Scientist: The target is a pectinesterase from rosids: MLVGDGIGKTIITGSKSVGGGTTTFRSATVAAVGDGFIAQDITFRNTAGAKNHQAVALRSGSDLSVFYRCSFEGYQDTLYVHSDRQFYRECNIYGTVDFIFGNAAAVFQNCNIFARNPPNKVNTITAQGRTDANQNTGISIHNSRGFGRLGFETGPELG

The starting design is an 86-residue minibinder: MEMRLHEHSEVILLGVKIKPKNSDDPDDYIRIFGVVEPNSDGTFNLDMVIMRGNRLRMISIRNVSKAYARREMLLIVRRIYRLAMQ

Where do they meet?

Colleague: The binder's strands lie across a mostly strand-built face of the target. There, target L64, V66, Y68, F87 and V107 offer hydrophobic surface, bordered by charged D35, D63, R85 and R89. All structures and binding outcomes here are predictions from modeling, not measurements.

Scientist: What does G15A do, in the binder's second strand?

Colleague: It is predicted to improve binding. Glycine hardly reaches target L64, whereas alanine's methyl rests against it, probably filling a small gap. This mutant becomes the running best.

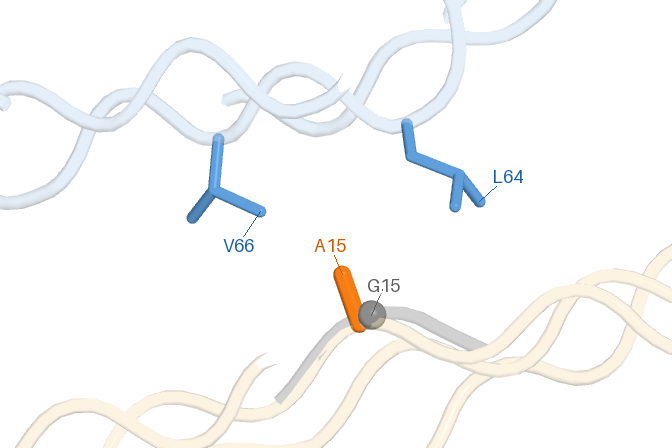
G15A near target L64 and V66, with the old side chain gray, the new one orange and target residues blue. Here and below, any dashes link polar atoms that lie close in one sampled model; the text goes by what most predictions agree on, which may be fewer bonds.

Scientist: And A15F with V16A, in the same strand?

Colleague: Predicted affinity is much lower, so neither stays. F15 reaches target I38 and V66 as well as L64, while position 16 still only grazes L64. Binder H8 and K17 lose packing, suggesting that the ring crowds the interface, though V16A could share the blame.

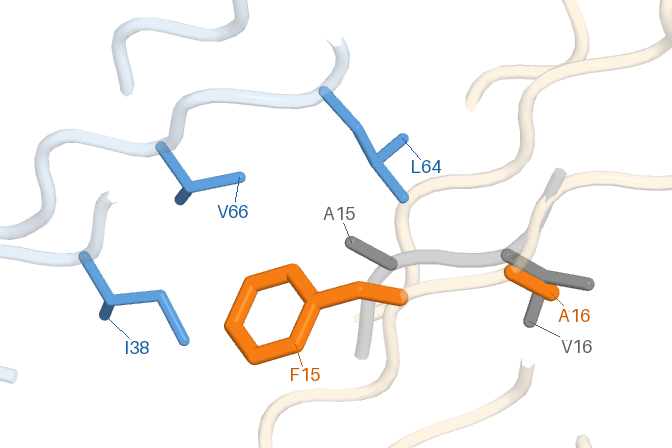
A15F and V16A, with target I38, L64 and V66.

Scientist: What about F33S, in the third strand?

Colleague: Predicted binding is sharply reduced, and the change is dropped. The phenylalanine lies against target L64, V66, Q86 and F87; with serine, the binder cannot be placed reliably. A small polar group presumably leaves that hydrophobic center uncovered.

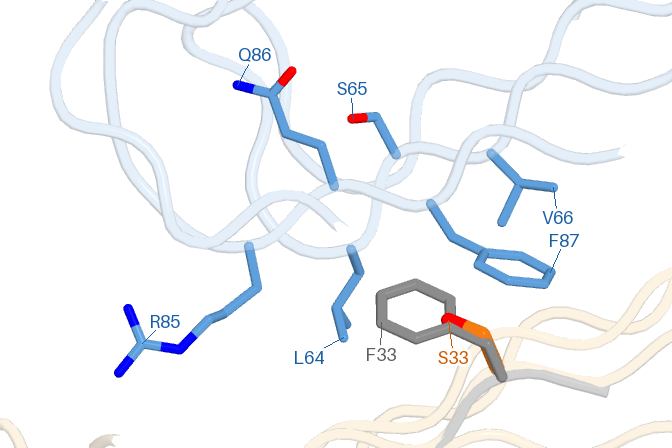
F33S, with target L64, V66, Q86 and F87.

Scientist: How does the mutant with E2F and Y29D fare?

Colleague: It is superior by the score and becomes the running best. In the first strand, E2 sits near the similarly negative target D35, whereas F2 packs against D35 and L64. Loop position 29 makes no lasting contact either way, although binder D27 gains a salt bridge to target R85. Trading repulsion for packing plausibly helps, but neither change is isolated.

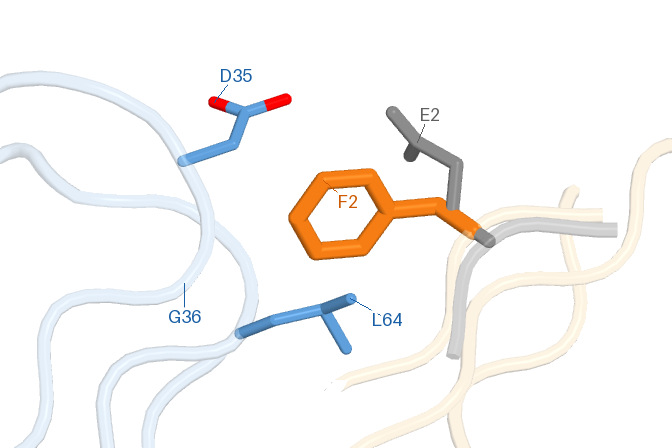
E2F, with target D35, G36 and L64.

Scientist: Suppose L13Y, in the second strand, comes with R31K, in the third?

Colleague: That mutant is predicted to bind far worse and is discarded. L13 normally leans on target Y68, and R31 pairs with target D63 while touching L64 and R85. The mutant has no trustworthy placement, so its contacts are unknown. Tyrosine may be too bulky, but the lysine's part can't be separated.

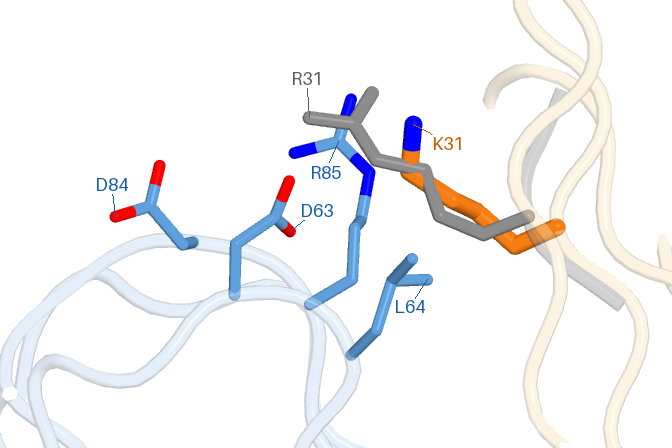
R31K, with target D63, L64 and R85.

Scientist: What happens with F2L and S9D?

Colleague: Predicted binding is essentially unchanged, so the running best stands. L2 keeps the contact with target L64 but loses D35. In a loop, D9 approaches the negative target D41, where serine had no steady partner. An aromatic ring seems optional at position 2.

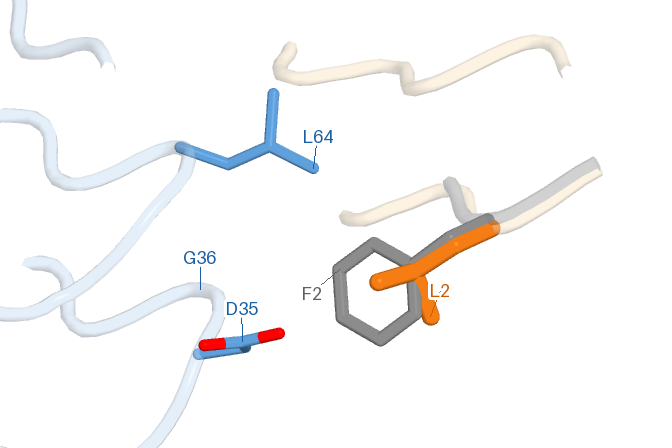
F2L, with target D35, G36 and L64.

Scientist: And R31A together with L74M, in the helix?

Colleague: Predicted affinity is higher, and both join the running best. Alanine gives up the salt bridge to target D63 and the contact with L64, but still touches target R85 without bringing a positive charge to it. Binder D29 now hydrogen-bonds to R85 through backbone and F33 packs against it, though D27 loses its salt bridge and K17 comes near that positive charge. Easing the crowding of two arginines may explain the gain. Position 74 stays off the interface, but an indirect effect remains possible.

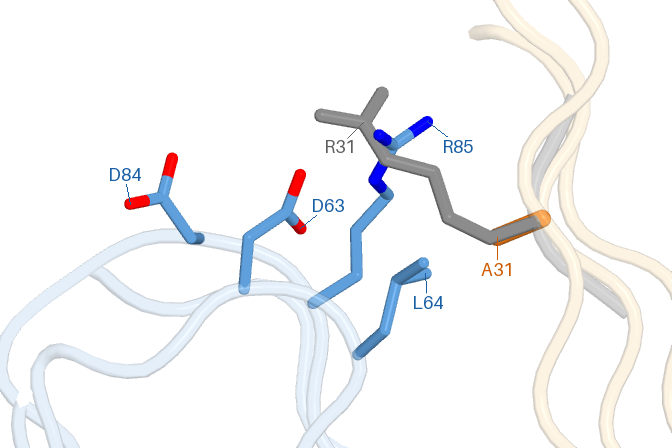
R31A, with target D63, L64 and R85.

Scientist: What comes of F33Y with M51A, in the fourth strand?

Colleague: Predicted affinity stays about level, and neither is kept. Y33 still covers target L64, V66 and F87 and adds a hydrogen bond to the Q86 backbone. A51 loses methionine's contacts with target R85, A105 and V107. Either both changes are mild or a gain offsets a loss.

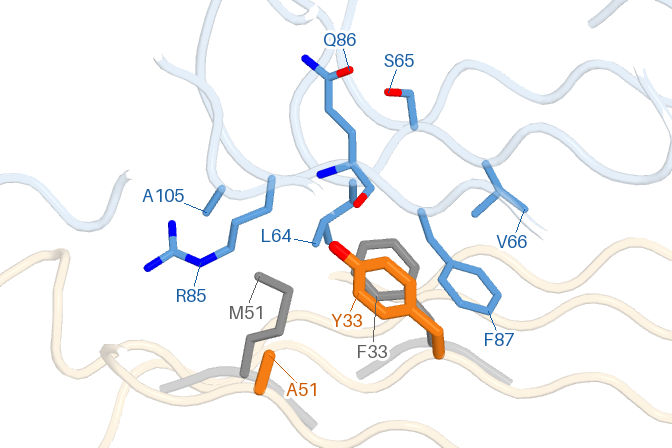
F33Y and M51A, with target L64, V66, Q86, F87 and A105.

Scientist: Does E37Q, in the third strand, make a difference?

Colleague: Hardly any by the score, so E37 stays. Glutamate hydrogen-bonds to target Y68 and forms a salt bridge with R89, but sits near the negative E90. Glutamine hydrogen-bonds to all three. The lost attraction and the relieved repulsion may cancel.

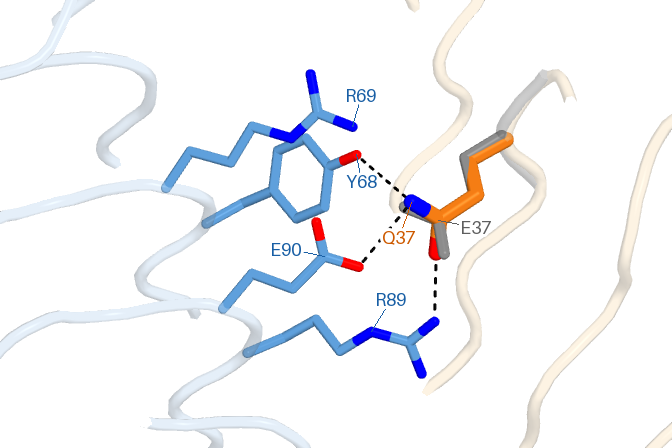
E37Q, with target Y68, R89 and E90.

Scientist: How about H6M, in the first strand, with N54S, in a loop?

Colleague: Predicted binding is much the same, and both are left behind. M6 touches target I38 and Q40 beyond histidine's contact with M1, while S54 loses asparagine's contact with target N136. The extra packing brings no net benefit in this pair.

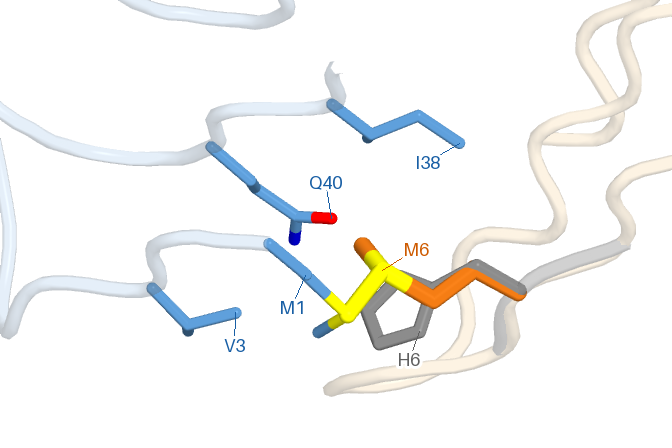
H6M, with target M1, I38 and Q40.

Scientist: What do V11T and L13E do to the second strand?

Colleague: They are predicted to impair binding severely and are rejected. Both original side chains rest on target Y68, and the mutant finds no convincing position on the target. Polar groups, especially a charged one, probably suit that aromatic surface poorly.

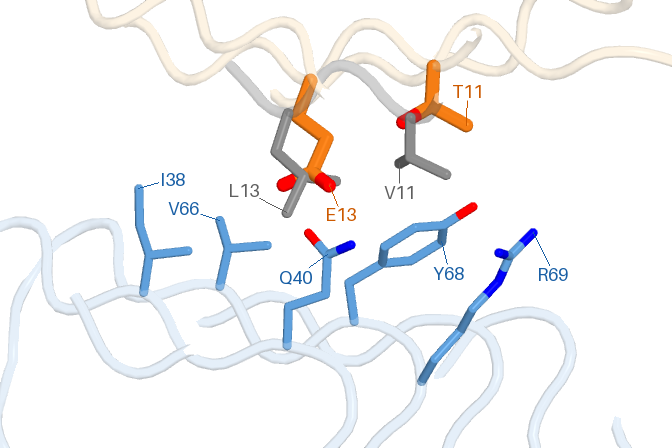
V11T and L13E, with target V66 and Y68.

Scientist: And N54D with L75R, in the helix?

Colleague: Predicted affinity barely moves, leaving the running best in place. D54 only brushes target N136, which asparagine packs against, and position 75 has no steady target contact with either residue. That loop contact appears to matter little.

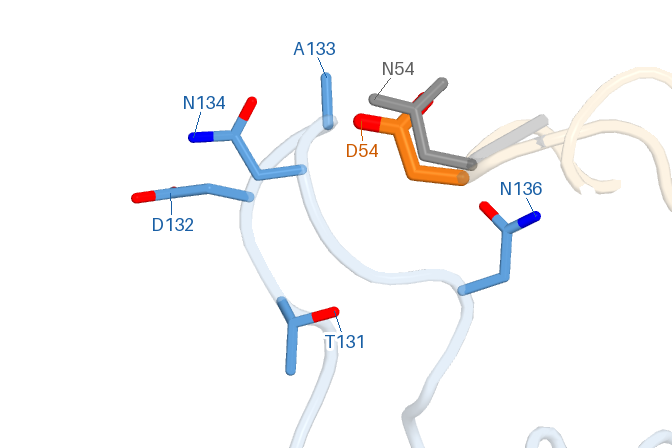
N54D, with target D132, N134 and N136.

Scientist: What about I30V and M58L, in the third and fifth strands?

Colleague: The mutant is roughly equal by the score and isn't adopted. V30 loses a faint contact with target R85, L58 meets target H142 as methionine does, and binder V49 picks up target V107. These conservative swaps seem to preserve the fit.

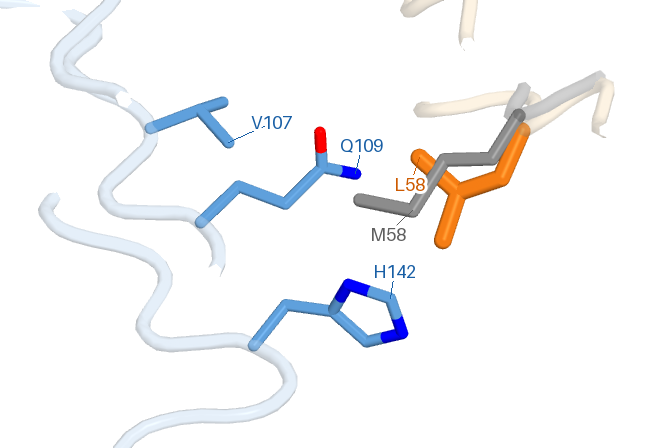
M58L, with target V107, Q109 and H142.

Scientist: How does V11A fare with D47L, in the fourth strand?

Colleague: The pair is predicted to bind worse, so both are dropped. A11 still touches target Y68, with a smaller side chain. L47 packs against target R89 and Q109 but cannot form aspartate's salt bridge to R89. Losing that charge pair, thinning the cover on Y68, or both could be responsible.

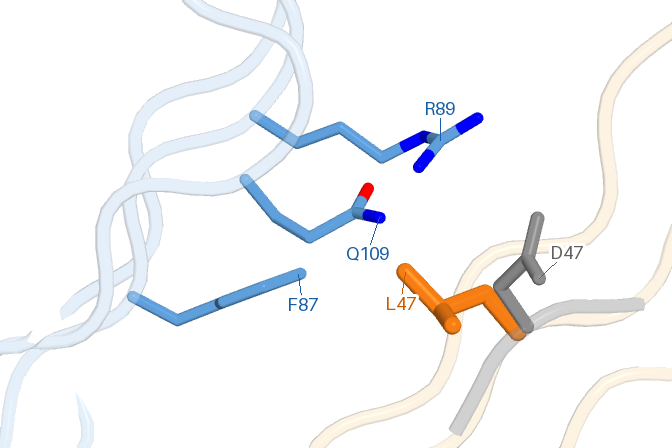
D47L, with target F87, R89 and Q109.

Scientist: And L13A alone?

Colleague: Predicted binding is greatly reduced, and leucine stays. Alanine no longer reaches target Y68 and merely skims V66. This isolates position 13, and suggests that it also contributes to the losses in the mutants carrying tyrosine or glutamate there.

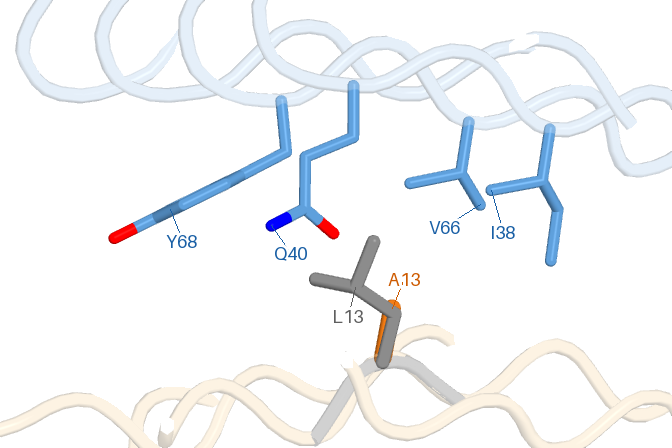
L13A, with target V66 and Y68.

Scientist: Which design is best overall?

Colleague: The one carrying E2F, G15A, Y29D, R31A and L74M, which is predicted to bind far better than the start, with a confidently modeled interface: MFMRLHEHSEVILLAVKIKPKNSDDPDDDIAIFGVVEPNSDGTFNLDMVIMRGNRLRMISIRNVSKAYARREMMLIVRRIYRLAMQ

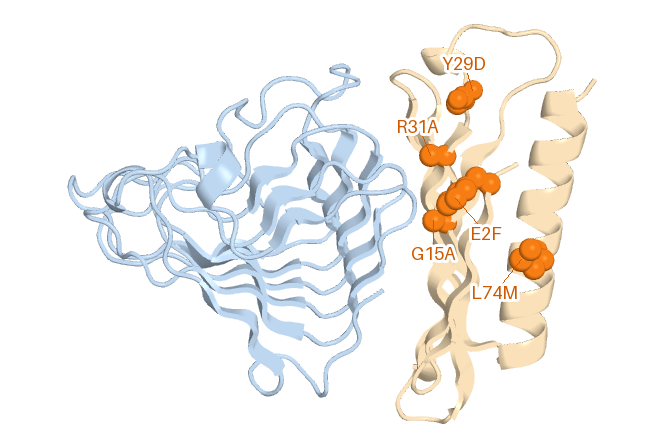
The final complex, with the target pale blue, the binder pale orange and side chains that differ from the start as orange spheres.

Scientist: So what does this target want from a binder?

Colleague: The predictions favor a well-fitted hydrophobic center. The clearest needs are leucine at binder position 13, against target Y68, and an aromatic ring at 33, over target L64, V66 and F87. Alanine suits position 15, beside target L64.

Paired changes give less certain guidance. They favor a hydrophobic residue at binder position 2, near target D35 and L64, and a small neutral one at 31, beside target R85. They also support keeping binder V11 on target Y68 and binder D47 paired with target R89. Binder position 37 accepts glutamate or glutamine, and 6, 51, 54 and 58 appear tolerant.

Avoid shrinking binder positions 13 or 33 to very small side chains, and be wary of charge or extra bulk at 13 and a large ring at 15. Additional contacts alone don't ensure higher predicted affinity.